# Mutations in an antibody Fv directed at a cyanobacterial Ser-Thr-rich protein

Target sequence: MENDKSANLTIEALPDTQPPLVKVISPNGGEILKVGDWVTIMWKSLDNVEIVEHRVRISRQGQNGTFAPIVKGLDGDDMSYDWQVTGPGTSKAVIQVVAFDAAGNRGFDNSDTPFIIQP

Starting Fv (VH and VL): VH: QVQLVQSGPEVKKPGTSMKISCKASGFSLADYIIQWVRQARGQRLEWIGWIVPGGDFVNYAQKFQERVTITRDMSTSTAYMELSSLRSEDTAVYYCAANEVLRMLLAYWGQGTLVTVSS VL: DIQMTQSPSSLSASVGDRVTITCRASQSGSKPLNWYQQKPGRAPKLLIYAIDNLQSGVPSRFSGSGSGTDFTLTISSLQPEDFATYYCQQRYADLETFGQGTKLEIK

A model of the two together, with the target as the first chain:
Amino acid sequence: MENDKSANLTIEALPDTQPPLVKVISPNGGEILKVGDWVTIMWKSLDNVEIVEHRVRISRQGQNGTFAPIVKGLDGDDMSYDWQVTGPGTSKAVIQVVAFDAAGNRGFDNSDTPFIIQP
Amino acid sequence: QVQLVQSGPEVKKPGTSMKISCKASGFSLADYIIQWVRQARGQRLEWIGWIVPGGDFVNYAQKFQERVTITRDMSTSTAYMELSSLRSEDTAVYYCAANEVLRMLLAYWGQGTLVTVSS
Amino acid sequence: DIQMTQSPSSLSASVGDRVTITCRASQSGSKPLNWYQQKPGRAPKLLIYAIDNLQSGVPSRFSGSGSGTDFTLTISSLQPEDFATYYCQQRYADLETFGQGTKLEIK
Repeated sequence: MENDKSANLTIEALPDTQPPLVKVISPNGGEILKVGDWVTIMWKSLDNVEIVEHRVRISRQGQNGTFAPIVKGLDGDDMSYDWQVTGPGTSKAVIQVVAFDAAGNRGFDNSDTPFIIQP
Repeated sequence: QVQLVQSGPEVKKPGTSMKISCKASGFSLADYIIQWVRQARGQRLEWIGWIVPGGDFVNYAQKFQERVTITRDMSTSTAYMELSSLRSEDTAVYYCAANEVLRMLLAYWGQGTLVTVSS
Repeated sequence: DIQMTQSPSSLSASVGDRVTITCRASQSGSKPLNWYQQKPGRAPKLLIYAIDNLQSGVPSRFSGSGSGTDFTLTISSLQPEDFATYYCQQRYADLETFGQGTKLEIK
């Protein structure tokens, strides 16, 4: 039973295969925003391995639209971003927050329902 | 009209705990973040932490992480901040403040609560 | 950690003067900066948000400007009720950070 200590000198961590969990808190649906306003996008993210980056994206065509970047390179500890609302207006805006962990996995969440951006 | 009314002044001995209430009127706690800030005599404003609606997520400044608890009671429209293991340097005026989830700025303030910690 | 440094720490001025208070953040970024006024024995009052937007009910003699790490609060014509301490504030990594304050005294 002396599985000798030299045989166990190297302990390798298993790769993390679980993506970060992300929840968008706000905007999360039904809000009415205006181009030029300062608003705070808020989320919560969790992972069993360190989160190293967040990105925030927007679709102006609902959940299944094209998501364009708002910001990249936010720290893994960030849970919010102060956004000056950009145009064009839409009645189908959706925020997406993407988290990346140290193992290279990514997770995301969208606003639960669309919100409005007025020009 | 948004109003925040705090509990009255307290005198405490070192090593004990204190708990301040902050009663909200003119808005729903479901729509607002409650933040806590203190100010010792002649010192700068010092942020303690917040509680966010929709899951009651809390965030505390690292200095207070091990001693502070922020809670809310929706049935009484009241937020609370409790600080344990009090020291003489915790003597300060403690403020609650409120802001809408989308706007992370300290727009509405309670009147302040003086807490004195002395032997 | 982010540090906010205000200049000057105190200032004496006369009614009618133009007053300028500066705030320097220790890190650069496109982050909104807010200004607060606090009179003795009272809670702080929000004056300016997001660099240059006046809060509702704030007189137009107050204005804000700046970018990057350097920000300025200006009072174009000082009034007796403007005697107070002024704080800048910025949020970084979900932490609220205040400057040390500038005490404005009337000569």

The target was a Ser-Thr-rich glycosyl-phosphatidyl-inositol-anchored membrane family protein from Cyanobacteriota, or possibly one domain of it. The starting Fv sat against strands bearing Ser26, Trp38, Thr40, Met42, Ser80 and Asp82, and against neighbouring loops. All structures and binding effects described here were predicted by computation, and none was measured experimentally.

Binder residues are marked VH or VL, and unmarked residues belong to the target. Numbering is sequential along each chain. Each candidate was built on and compared with the best design so far, called the reference.

## VL K31G

VL Lys31, in CDR-L1, had no persistent contact with the target. In the K31G variant, the predicted interaction was weakened. No reliable pose emerged, and contacts did not explain the loss, although glycine may have loosened the loop.

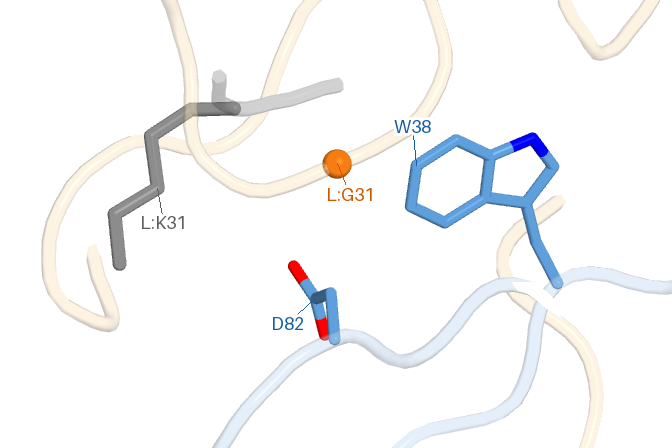
VL K31G near Trp38 and Asp82, with the old side chain in gray, the new residue in orange and target residues in blue. The close-ups each come from a single predicted structure, whose polar contacts are dashed; the text follows the consensus of the predictions, so the two can differ.

## VH V101P and VL Y92D

VH Val101 in CDR-H3 rested against Ser26, whereas VL Tyr92 in CDR-L3 made no lasting contact. Carrying V101P and Y92D, the binder was predicted to be impaired relative to the reference. It could not be placed with confidence, and either mutation might have distorted its loop.

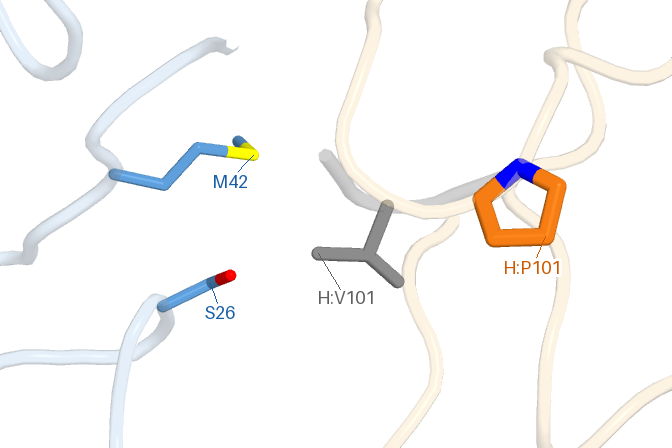
VH V101P, laid onto the reference pose, with Ser26 and Met42.

## VL R91Q

VL Arg91, in CDR-L3, formed a salt bridge with Asp82 and a hydrogen bond to Ser80. R91Q was predicted to disfavor binding. The pose was uncertain, but glutamine is shorter and neutral, so loss of the charge pair was a plausible cause.

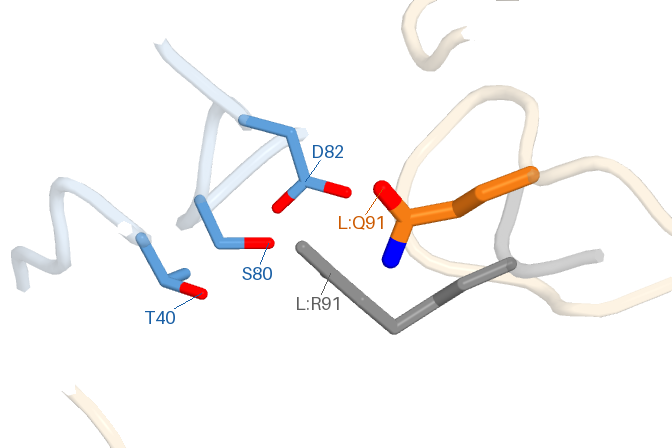
VL R91Q with Thr40, Ser80 and Asp82.

## VL R91H

Histidine next replaced the same arginine, the partner of Ser80 and Asp82. In the R91H variant, modelled recognition of the target was poorer than in the reference. No dependable pose was obtained. Histidine, mostly uncharged at neutral pH, probably supplied neither the reach nor the charge of arginine.

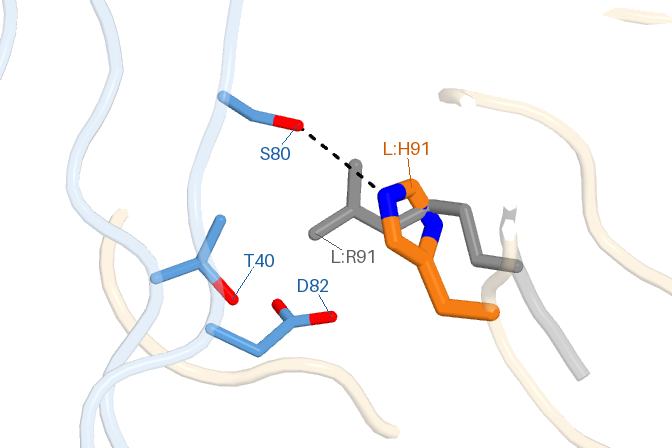
VL R91H with Thr40, Ser80 and Asp82.

## VL R91T and D94S

This candidate changed VL Arg91 together with VL Asp94, which lay against Met79 and hydrogen-bonded to its backbone and to Ser80. In the double variant, the computed interaction was weakened. Its geometry remained unresolved. Removal of the arginine could have sufficed, so the effect of D94S could not be judged.

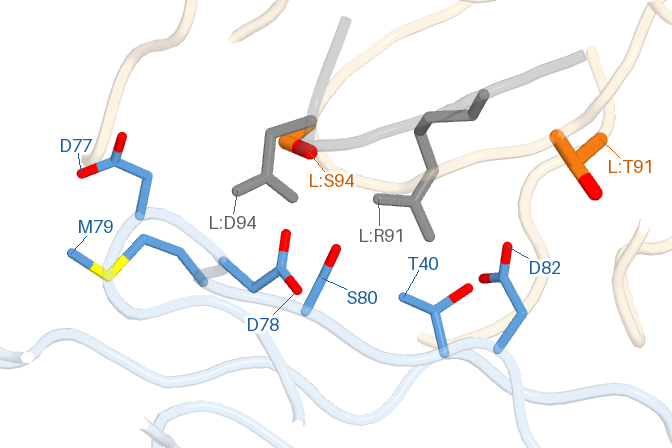
VL R91T and D94S with Asp78, Met79, Ser80 and Asp82.

## VH G55Y

VH Gly55, in CDR-H2, made no steady contact. Carrying G55Y, the binder was greatly improved in predicted binding and became the reference. The tyrosine packed against Lys23 and Ile25, and VH Leu102 gained contact with Leu33. The ring probably extended the interface over nonpolar strand surface that glycine could not cover.

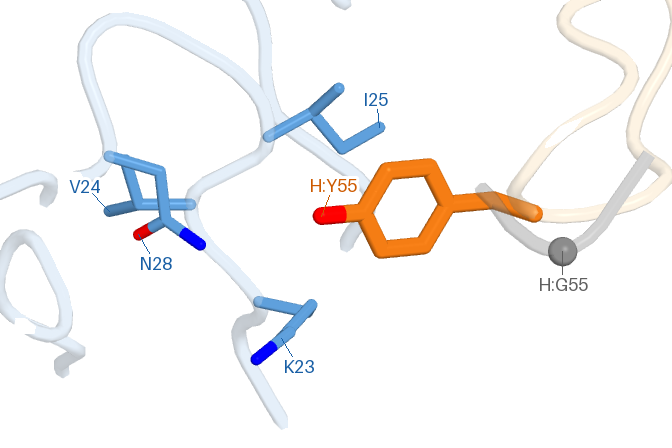
VH G55Y with Lys23, Val24, Ile25 and Asn28.

## VH V52T and F57I

In CDR-H2, VH Val52 grazed Ile25 and Met42, while VH Phe57 lay against both, as well as Lys44 and Met79. Together, V52T and F57I were predicted to disfavor binding strongly. No convincing pose was found. A hydroxyl near nonpolar residues or a β-branched replacement for the ring may have fitted poorly.

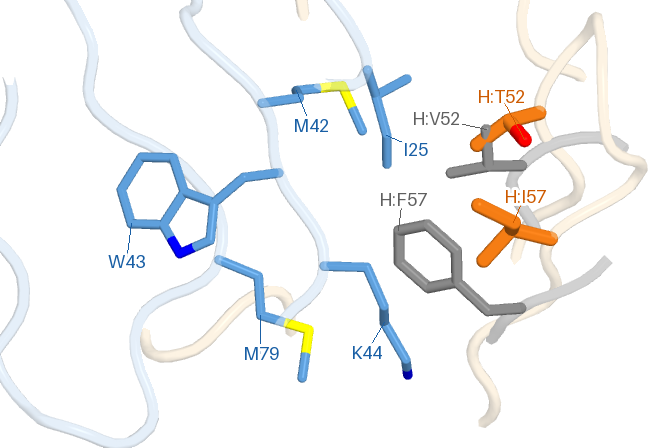
VH V52T and F57I with Ile25, Met42, Lys44 and Met79.

## VH Y55R and F57Y

VH Tyr55 covered Lys23 and Ile25, next to the patch under VH Phe57. In the Y55R and F57Y variant, predicted recognition was far poorer than in the reference. VH Arg55 hydrogen-bonded to the Ile25 backbone and touched Asn28. VH Tyr57 kept Ile25 and Lys44 but lost Met42 and Met79, and VH Asn59 also left Met79. The new polar contact apparently did not repay the lost packing, though neither mutation was tested alone.

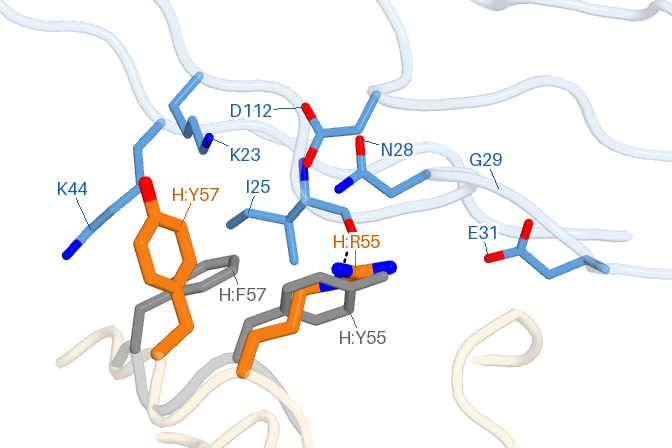
VH Y55R and F57Y, with the reference laid onto the new pose, near Lys23, Ile25, Asn28 and Lys44.

## VH W50Y and L102R

VH Trp50 in CDR-H2 contacted Met79. VH Leu102 in CDR-H3 nestled among Pro27, Glu31, Leu33 and Val39 and shared a backbone hydrogen bond with Thr40. In the W50Y and L102R variant, the modelled interaction was weakened. VH Tyr50 contacted Met42 instead, VH Asn59 lost Met79, and VH Arg102 kept only the backbone bond. The largely nonpolar patch probably suited arginine poorly, but W50Y may also have contributed.

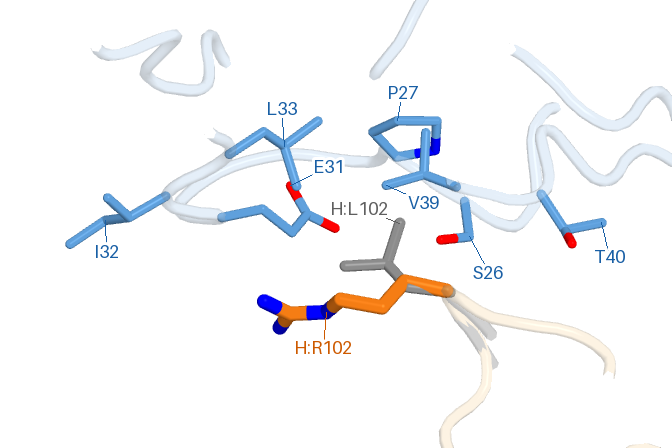
VH L102R with Pro27, Glu31, Leu33, Val39 and Thr40.

## VL A93R and D94S

In CDR-L3, VL Ala93 only brushed Asp78. VL Asp94 hydrogen-bonded to Met79 and Ser80 and lay near the like-charged Asp78. Carrying A93R and D94S, the binder was improved in predicted binding, and both mutations were retained. VL Arg93 formed a salt bridge with Asp75, and VL Ser94 preserved the hydrogen bonds. VH Val52 and VH Val101 replaced VH Ile33 against Met42, while VL Arg91 lost its bond to Ser80. The pair probably complemented the acidic target loop by adding a positive charge and removing a negative one.

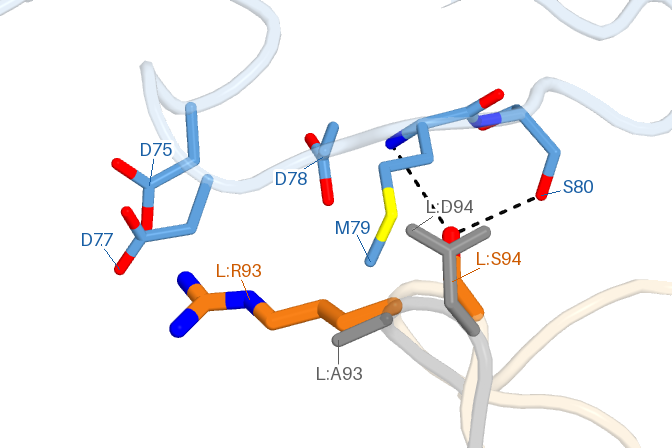
VL A93R and D94S with Asp75, Asp78, Met79 and Ser80.

## VH L102V

VH Leu102 still touched Pro27, Glu31, Leu33 and Val39. L102V was computed to disfavor binding. Valine kept the Thr40 backbone bond but packed only against Val39. VH Val101 lost Met42, while VL Arg91 gained a bond to Thr40. Valine was probably too short to fill the patch.

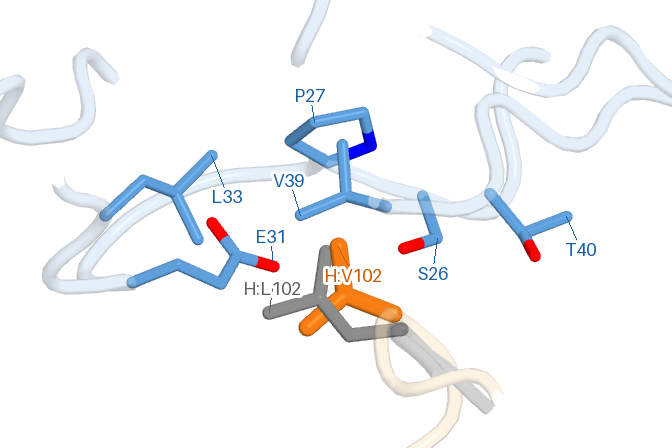
VH L102V with Pro27, Glu31, Leu33, Val39 and Thr40.

## VH F57S and VL S30N

VH Phe57 rested on Ile25, Lys44 and Met79, and VL Ser30 in CDR-L1 had no stable partner. In the F57S and S30N variant, predicted recognition was improved, making it the new reference. VH Ser57 only skimmed that surface, but VL Asn30 packed against Trp38, VH Trp50 against Met79 and VH Val101 against Ser26. The phenyl ring thus appeared dispensable in this setting, although the gain could not be assigned to either mutation.

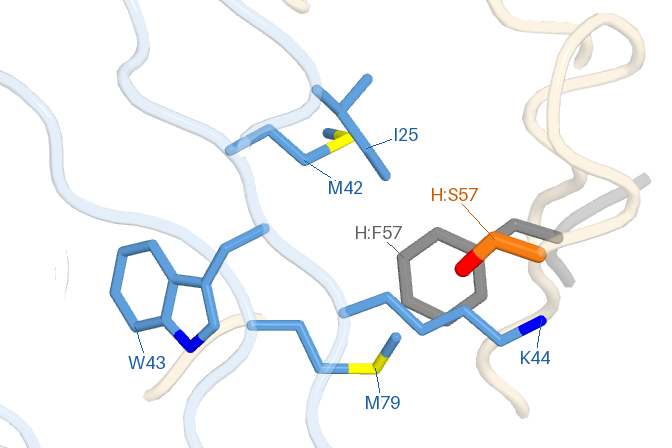
VH F57S with Ile25, Met42, Lys44 and Met79.

## VH M104Q and VL P32F

VH Met104 in CDR-H3 lay across Thr40 and Met42, and VL Pro32 in CDR-L1 abutted Trp38 and Asp82. Together, M104Q and P32F were predicted to disfavor binding strongly. The complex could not be modelled reliably. Burial of a polar amide or crowding by the larger ring might have been responsible.

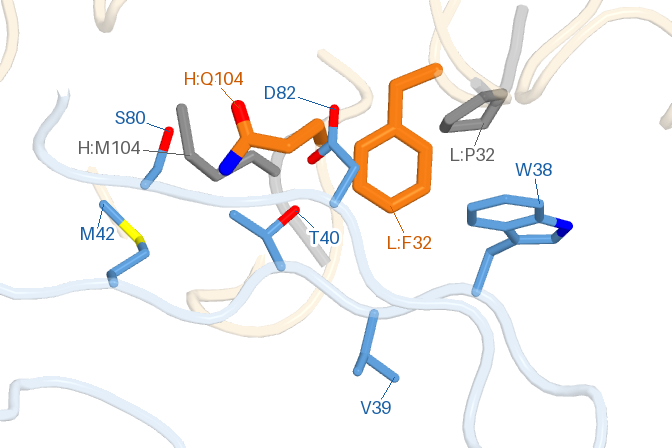
VH M104Q and VL P32F with Trp38, Thr40, Met42 and Asp82.

## VH L102V and VL S94A

VH Leu102 occupied the patch around Leu33, and VL Ser94 hydrogen-bonded to Asp78, Met79 and Ser80. In the L102V and S94A variant, modelled recognition was far poorer than in the reference. VH Val102 lost Pro27 and Glu31 while gaining a backbone bond to Ser26, and VL Ala94 scarcely reached Ser80. VH Met104 shifted from Thr40 toward Trp38 and Val39. The penalty exceeded that of L102V alone in the previous reference, suggesting that the serine hydroxyl mattered.

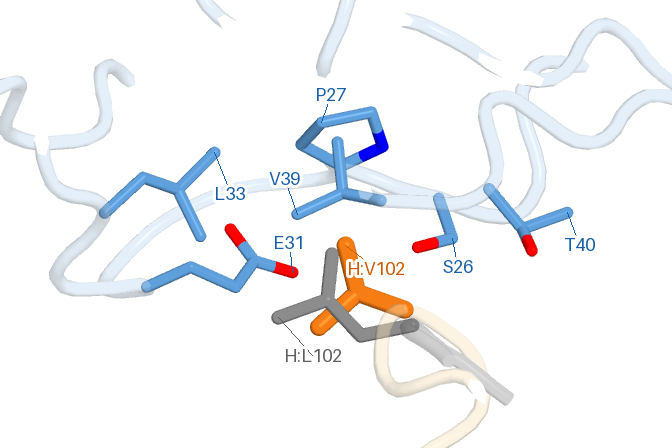
VH L102V with Ser26, Pro27, Glu31, Leu33 and Val39.

## Final design

The best design combined VH G55Y and F57S with VL S30N, A93R and D94S. Its interface was confidently modelled, and its predicted binding was far better than that of the starting Fv.

Final Fv: VH: QVQLVQSGPEVKKPGTSMKISCKASGFSLADYIIQWVRQARGQRLEWIGWIVPGYDSVNYAQKFQERVTITRDMSTSTAYMELSSLRSEDTAVYYCAANEVLRMLLAYWGQGTLVTVSS VL: DIQMTQSPSSLSASVGDRVTITCRASQSGNKPLNWYQQKPGRAPKLLIYAIDNLQSGVPSRFSGSGSGTDFTLTISSLQPEDFATYYCQQRYRSLETFGQGTKLEIK

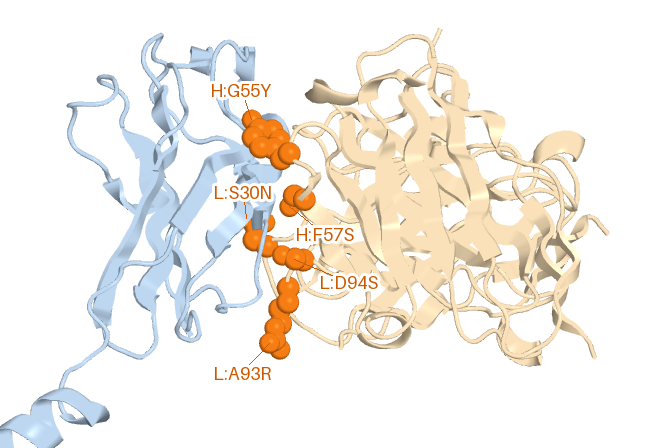
The final complex, with the target in pale blue, the binder in pale orange and the mutated side chains as orange spheres.

## What the predictions favored

Over the strands, the predictions favored nonpolar coverage: tyrosine at VH 55 against Lys23 and Ile25, and leucine at VH 102 reaching Pro27, Leu33 and Val39, with its backbone bonded to Thr40. Along the acidic stretch, they favored arginine at VL 91 for Asp82 and, as a pair, arginine at VL 93 for Asp75 with a small, neutral hydrogen-bonding residue at VL 94. Serine at VH 57 was favored jointly with asparagine at VL 30, beside Trp38.

The predictions argued against removing the charge at VL 91, shortening VH Leu102 or placing glycine at VL 31. On the weaker evidence of paired mutations, they also disfavored arginine at VH 55 or VH 102 and alanine at VL 94, and supported keeping VH Val52, VH Met104 and VL Pro32.